User: The target is the DUF7662 domain-containing protein from Cytobacillus: MSNRNSKYEPLQNFLKFQKTKSIKMTFFEVEDILGFTLPKSAYEHEAWWDKSDSHTQSFAWKNAHFIAKPNLKEKKVEFVKHIED

The starting antibody Fv, numbered sequentially along each chain, is: VH: DVQLQESGPSLVKPSQTLSLTCSVTGDSISDNVWSWIRKFPGNRLEYMGYVRYEGLTYYNPSLKSRISITRDTSKNQYYLDLNSVTTEDTATYYCANTRKGYWGQGTLVTVSA VL: DIVLTQSPATLSVTPGNSVSLSCRASQSLELFLHWYQQKSHESPRLLIKYAVQLDSGIPSRFSGSGSGTDFTLSINSVETEDFGMYFCQQLHDGILTFGGGTKLEIK

Backbone model:
Amino acid sequence: MSNRNSKYEPLQNFLKFQKTKSIKMTFFEVEDILGFTLPKSAYEHEAWWDKSDSHTQSFAWKNAHFIAKPNLKEKKVEFVKHIED
Amino acid sequence: DVQLQESGPSLVKPSQTLSLTCSVTGDSISDNVWSWIRKFPGNRLEYMGYVRYEGLTYYNPSLKSRISITRDTSKNQYYLDLNSVTTEDTATYYCANTRKGYWGQGTLVTVSA
Amino acid sequence: DIVLTQSPATLSVTPGNSVSLSCRASQSLELFLHWYQQKSHESPRLLIKYAVQLDSGIPSRFSGSGSGTDFTLSINSVETEDFGMYFCQQLHDGILTFGGGTKLEIK
Repeated sequence: MSNRNSKYEPLQNFLKFQKTKSIKMTFFEVEDILGFTLPKSAYEHEAWWDKSDSHTQSFAWKNAHFIAKPNLKEKKVEFVKHIED
Repeated sequence: DVQLQESGPSLVKPSQTLSLTCSVTGDSISDNVWSWIRKFPGNRLEYMGYVRYEGLTYYNPSLKSRISITRDTSKNQYYLDLNSVTTEDTATYYCANTRKGYWGQGTLVTVSA
Repeated sequence: DIVLTQSPATLSVTPGNSVSLSCRASQSLELFLHWYQQKSHESPRLLIKYAVQLDSGIPSRFSGSGSGTDFTLSINSVETEDFGMYFCQQLHDGILTFGGGTKLEIK
């Protein structure tokens, strides 16, 4: 069952059910989907949420075709659907 | 195996503070979200609030001025204090981690003169 | 505040028939709605998470649908063990509430 990005896979699966162009959720809602607390860097650094391939968590939204747009002050993230190529 | 167990008085007089303890074994309360929920006579459920990592809390607005949820991570316990109770606070009180589906057995608290 | 309205308040059904229970939210919840079952003298049991996802160990006769403000719990071919209370619970934008419940009883 487990593969690469396995602990973030629940977020990928949740995002694949989205039929809208975007969804905004709190960090708490992300943690609820994942079943574990986000690391401190997710709360402190927008770079944690960027599209970098060196950030294994990013595959959760990238593979579901989303870009993450965090708002650290509000502790929220907006996932916006992105069609590549 | 994870177990949650409520403890505290079964009878409280009006205007007093209702204090309950949830003892957790098999998991650490220093992470995740730990809740208090109550069931009234007539089977209505009310989500009272939670405490989460770093001690952050959420309280149901209907209870906000009367409720306090705290924790002691060294004892792996978290607590409910509900001030100024009335007979309408008579309910079965549950501690729970709803993310993981863990619930205590519930404790009936009666508020009566 | 978000209000969850469940209907009907009571639903009588003969075992073997299928039923649908409704939960309506006063504001959009996206998919952040859960369904619980509570039988007499038991703690609540999670059935459906995030509107559509069956929880582990829950029979496949249960399913969830809907998004936004209108949500449905469906039970295909009701069994005698299914009678009891059913609650929806929202968990969106840091707000947690339960609906008023639907009692599923034998006809």

Model: All structures and outcomes here are computed by a structure prediction model rather than measured, and real binding may differ.

User: What does the first round, heavy N32Q/Y53R, do?

Model: Predicted binding is about unchanged, so the starting design remains the current lead. Heavy Y53 lies against target E31 and T37 and hydrogen bonds to E31, whereas arginine keeps only the T37 contact. Heavy N32 just grazes target G35, and glutamine finds no consistent partner. The tyrosine's bond to E31 therefore seems dispensable.

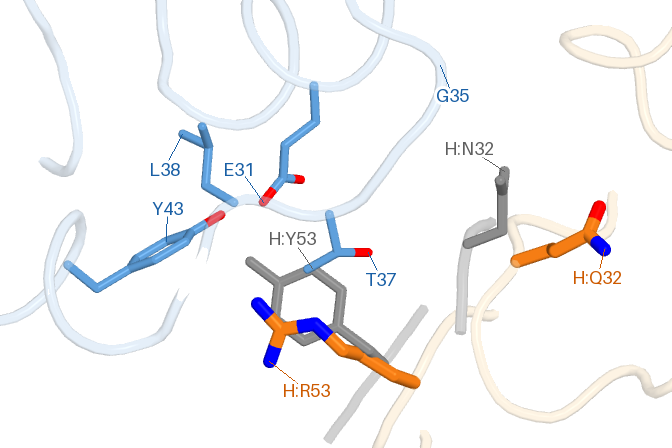
Heavy N32Q/Y53R near target E31, G35 and T37, with old side chains gray, new ones orange and target residues blue. In every panel, a dashed line is a polar contact in that particular model; only those that persist from model to model count as bonds in the text.

User: What about heavy D31N with light F32I/L91K?

Model: This is expected to be a much weaker binder. In the current lead, heavy D31 hydrogen bonds to target T37, light F32 rests on target F14, M25 and E29, and light L91 brushes target F28, E29 and D32. The variant cannot be placed reliably, so its contacts are unknown. Losing an aromatic ring from a largely hydrophobic patch is one plausible cause.

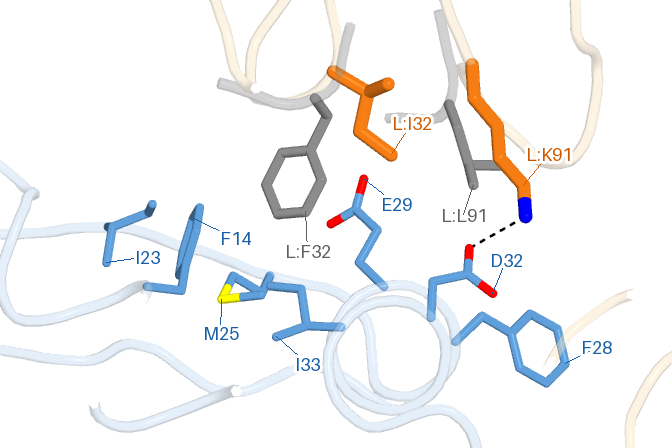
Light F32I/L91K beside target F14, M25, F28, E29 and D32.

User: And heavy R99G with light F32W/Y50F/G94N?

Model: The predicted effect is strongly negative, and the docking is uncertain. Glycine removes the side chain with which heavy R99 contacts target F28 and forms a salt bridge to target D32. Light Y50 sits against target F14 and I33, hydrogen bonding to D32 and to the backbone of D32 and I33, and phenylalanine lacks its hydroxyl. Tryptophan adds bulk at light 32, while light G94 has no regular contact to lose. The blame cannot be divided among them.

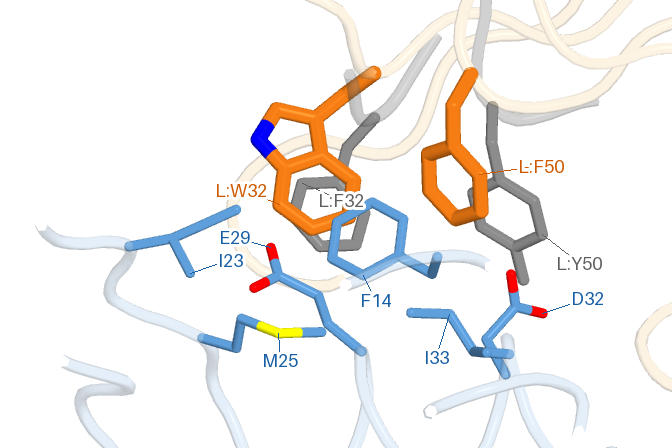
Light F32W/Y50F with target F14, M25, E29, D32 and I33.

User: How does heavy D31A/Y53V with light F32Y/L91K fare?

Model: It is predicted to weaken binding, and no dependable complex emerges. Alanine and valine cannot make the side-chain hydrogen bonds that heavy D31 and Y53 offer target T37 and E31. On the light chain, a hydroxyl and a charged amine replace purely hydrophobic groups, and may be costly to bury.

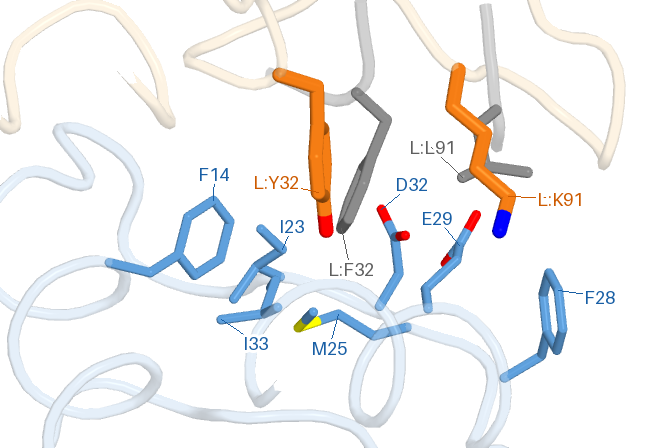
Light F32Y/L91K near target F14, M25, F28, E29 and D32.

User: Next comes heavy R52F with light F32Y/H34D/H92Y.

Model: That combination is computed to be highly unfavorable. Heavy R52 lies on target F28 and forms a salt bridge with target E31, which phenylalanine cannot do. Light H92 hydrogen bonds to target E29, and light H34 sits at the edge of target D32, where an aspartate could be repelled. Removing positive charge and adding negative charge probably suits this acidic helix poorly, though the variant's position is too uncertain to tell.

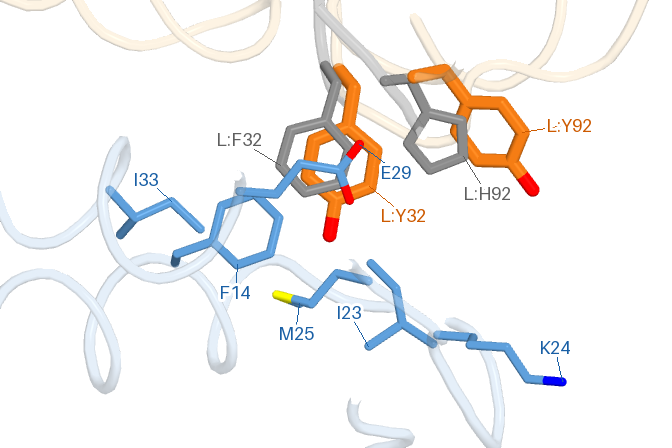
Light F32Y/H92Y near target F14, M25 and E29, with the variant laid onto the earlier design's pose.

User: What happens with heavy R52W and light F32V?

Model: A weaker binder is expected, with no trustworthy placement. Tryptophan could in principle cover target F28, but it has no charge to pair with target E31. Valine is much shorter than phenylalanine and may leave target F14 and M25 poorly covered.

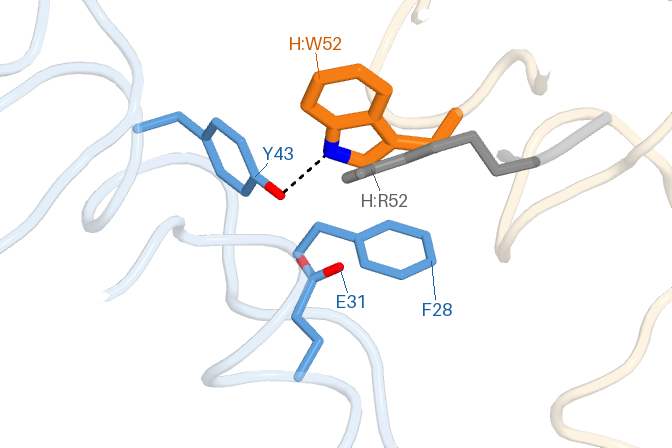
Heavy R52W beside target F28, E31 and Y43.

User: And heavy R52D/Y53L/L56I with light Y50F?

Model: The predicted effect is negative, and the binding geometry is unresolved. Aspartate at heavy 52 puts a like charge where arginine pairs with target E31. Heavy Y53L and light Y50F each remove a hydroxyl from beside the acidic helix. Heavy L56 has no persistent target contact, making it a less likely culprit.

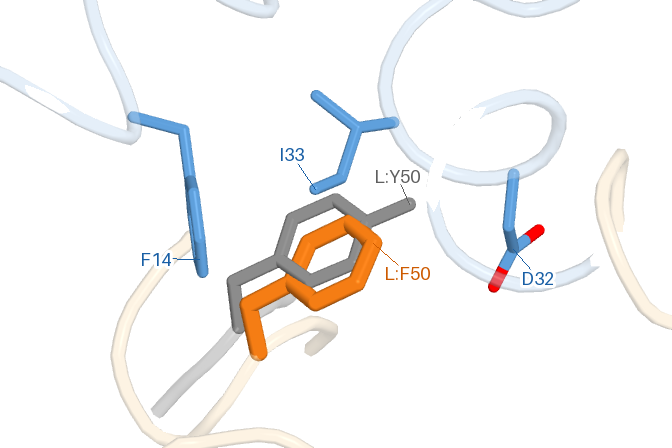
Light Y50F with target F14, D32 and I33.

User: What of heavy D31P/R52K with light Y50F?

Model: These replacements are computed to be unfavorable, again without a reliable structure of the complex. Lysine keeps the charge at heavy 52 but lacks arginine's flat guanidinium group, which may matter against target F28. Proline gives up the side-chain bond to target T37 and restricts the loop, and light 50 again loses its hydroxyl.

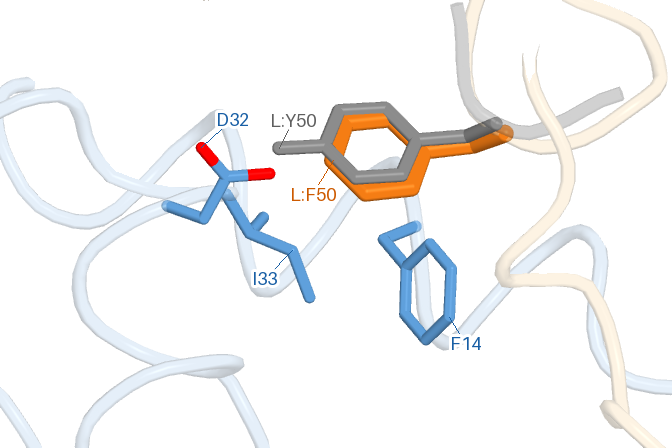
Light Y50F next to target F14, D32 and I33.

User: What does heavy L56A with light L31A/V52I/H92R do?

Model: It is predicted to strengthen binding and becomes the current lead. Light R92 turns histidine's hydrogen bond with target E29 into a salt bridge and also bonds to the backbone of target K24. Light I52 keeps valine's contact with target F17 and extends to K19. Light A31 gives up leucine's contact with target F14 and only skims Q18, while heavy 56 stays out of contact.

Elsewhere, heavy N32 gains a backbone hydrogen bond with target G35, and heavy R52 and Y53 engage target D32. Light Y50 loses its bond to D32, and light D93 its backbone bond to E29. The long, positive arginine is an appealing explanation, but no variant isolates it.

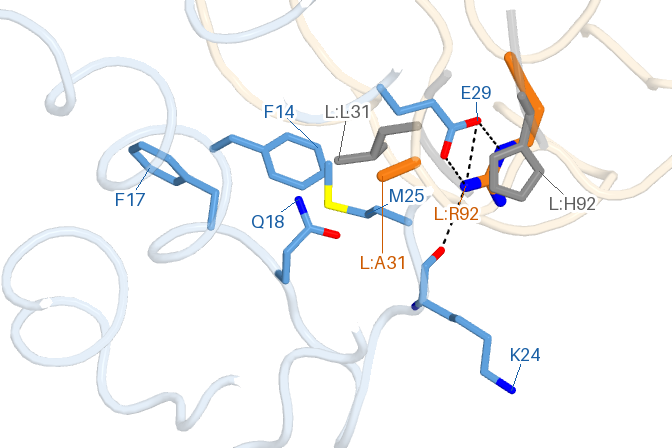
Light L31A/H92R among target F14, F17, Q18, K24, M25 and E29.

User: From there, what about heavy R52K/Y53V/Y58R?

Model: Binding is predicted to weaken. Heavy R52 pairs with target E31 and D32 and covers F28, heavy Y53 spans target E31 to T37, and heavy Y58 lightly meets F28. None of their replacements holds a lasting contact. The binder shifts, gaining light-chain contacts with target F14 and I23 but losing those with G35 and K19. Positive charge alone seems insufficient to anchor this heavy loop.

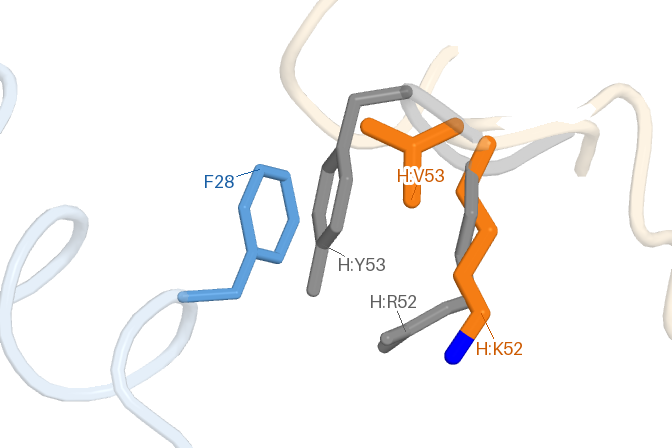
Heavy R52K/Y53V near target F28, with the old binder laid onto the new pose.

User: And light I52N/L96Y?

Model: The predicted effect is neutral, so the current lead stays. Light N52 trades isoleucine's packing against target F17 and K19 for a hydrogen bond to the F17 backbone. Light Y96 reaches target D32 with a hydrogen bond, where leucine has no regular contact. A gain and a loss may cancel, or both may be minor.

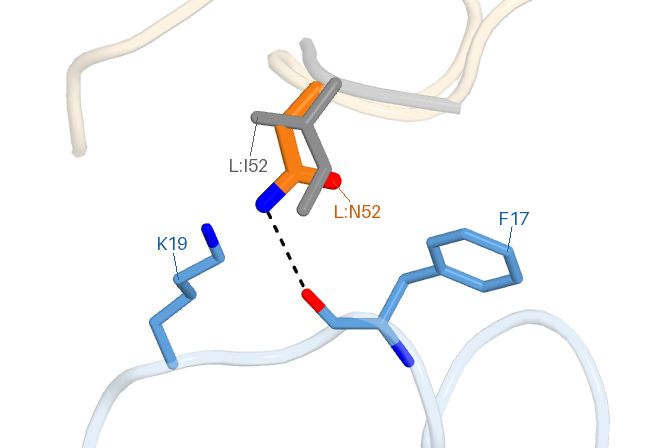
Light I52N beside target F17 and K19.

User: How about light F32H/R92S?

Model: This pair is computed to be very unfavorable, leaving the binder's placement in doubt. Light F32 now sits among target F14, M25 and I33, a hydrophobic patch that probably suits the smaller, polar histidine less well. Serine has neither the length nor the charge with which light R92 engages target K24 and E29.

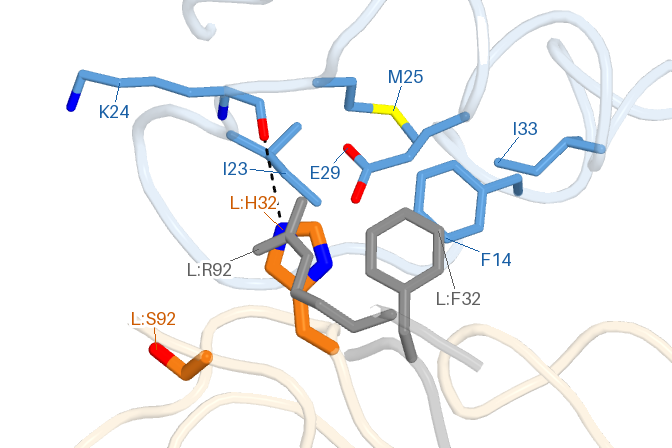
Light F32H/R92S with target F14, K24, M25, E29 and I33.

User: What follows from heavy Y53D with light G94P/I95R?

Model: A stronger binder is expected, and it becomes the current lead. Heavy D53 exchanges tyrosine's broad contact with target E31, G35, F36 and T37, and its bond to D32, for packing and a hydrogen bond at T37 alone. The binder shifts, bringing heavy V33 and R99 onto target F28, and heavy N32 now bonds to the G35 backbone through its side chain. Heavy R52 loses target D32, and light I52 loses K19.

Light 94 and 95 make no consistent contact before or after. Proline might stiffen their loop and arginine might complement the nearby acidic surface, but the source of the gain is unresolved.

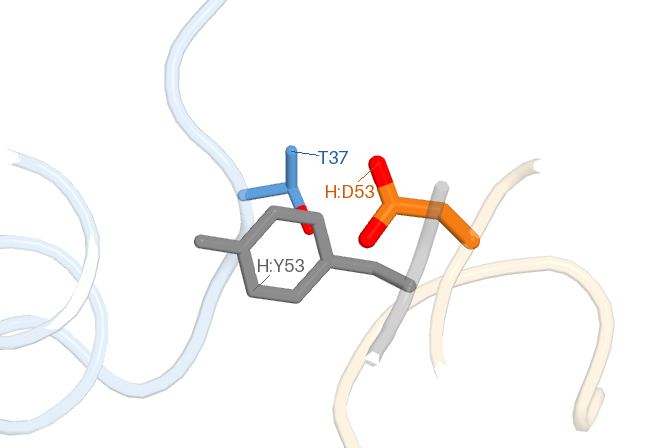
Heavy Y53D at target T37, with the old binder laid onto the new pose.

User: And heavy T98I with light I52N/L96Y?

Model: Little change in binding is predicted, and the replacements are not kept. Light Y96 leans on target F28 and hydrogen bonds to D32, but light N52 only grazes F17, which isoleucine covers. Heavy 98 stays clear of the target either way. Heavy R99 and light D93 lose contact with F28, and D93 loses a backbone bond to E29, present again in the current lead, which may offset the tyrosine's contacts.

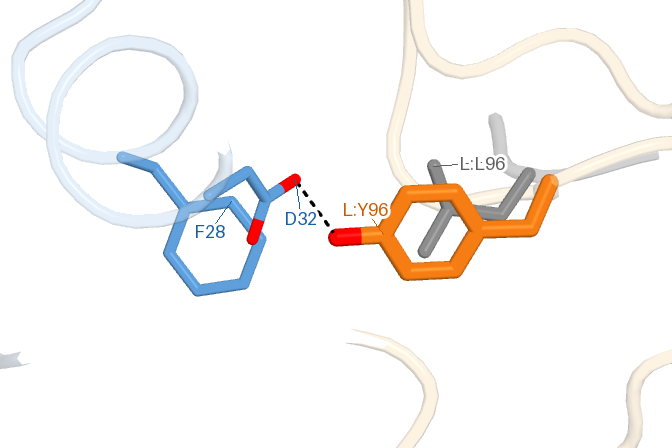
Light L96Y with target F28 and D32.

User: What about heavy G101D with light L96Y?

Model: The predicted effect is positive, making this the current lead. Light Y96 again sets its ring on target F28 and bonds to D32, contacts that leucine lacks. Heavy R99 gains target G35, while light D93 lets go of F28 and E29. Heavy 101 has no steady partner on the target as either glycine or aspartate. Since both neutral rounds with L96Y also carry I52N, the difference could lie in keeping light I52, in an indirect effect of heavy D101, or both.

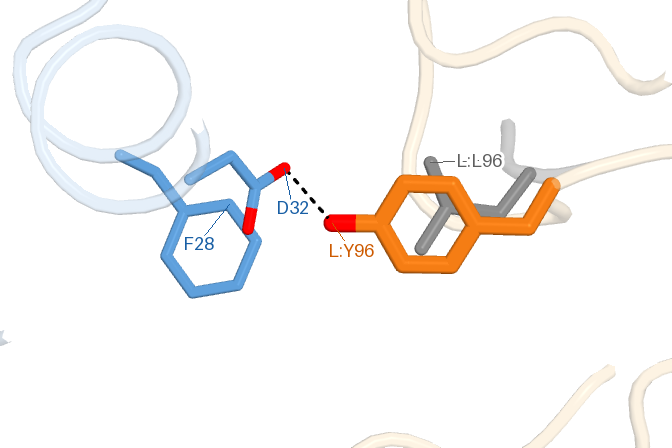
Light L96Y against target F28 and D32.

User: Which design is best overall?

Model: This last one, which is expected to be a much stronger binder than the start and has a confidently modelled interface. It carries heavy Y53D/L56A/G101D and light L31A/V52I/H92R/G94P/I95R/L96Y.

Its sequence is: VH: DVQLQESGPSLVKPSQTLSLTCSVTGDSISDNVWSWIRKFPGNRLEYMGYVRDEGATYYNPSLKSRISITRDTSKNQYYLDLNSVTTEDTATYYCANTRKDYWGQGTLVTVSA VL: DIVLTQSPATLSVTPGNSVSLSCRASQSLEAFLHWYQQKSHESPRLLIKYAIQLDSGIPSRFSGSGSGTDFTLSINSVETEDFGMYFCQQLRDPRYTFGGGTKLEIK

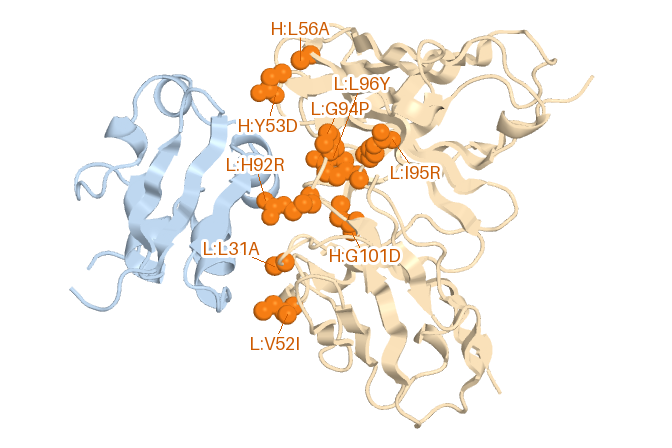
The whole final complex, with the target pale blue, the binder pale orange and side chains that differ from the start as orange spheres.

User: So what does this target want from a binder?

Model: The predictions favor arginines facing its acidic helix: light R92 at target E29, heavy R52 at E31 and heavy R99 at D32. They also favor covering its hydrophobic residues. Light F32 and Y50 share target F14 and extend to M25 and I33 respectively, light I52 meets F17, and heavy V33, Y50 and R52 join light Y96 around F28. Tyrosine suits light 50 and 96, where it can both pack and hydrogen bond. At the target's G35 to T37 loop, short polar side chains such as heavy N32 and D53 fit, although heavy 53 also tolerates arginine.

The predictions argue against replacing heavy R52, even with lysine, changing light F32, or removing the light Y50 hydroxyl. Every variant doing so is computed to bind more weakly, as are those with light L91K or without the arginines at heavy 99 or light 92. Each also carries other replacements, so these cautions are inferred from combinations.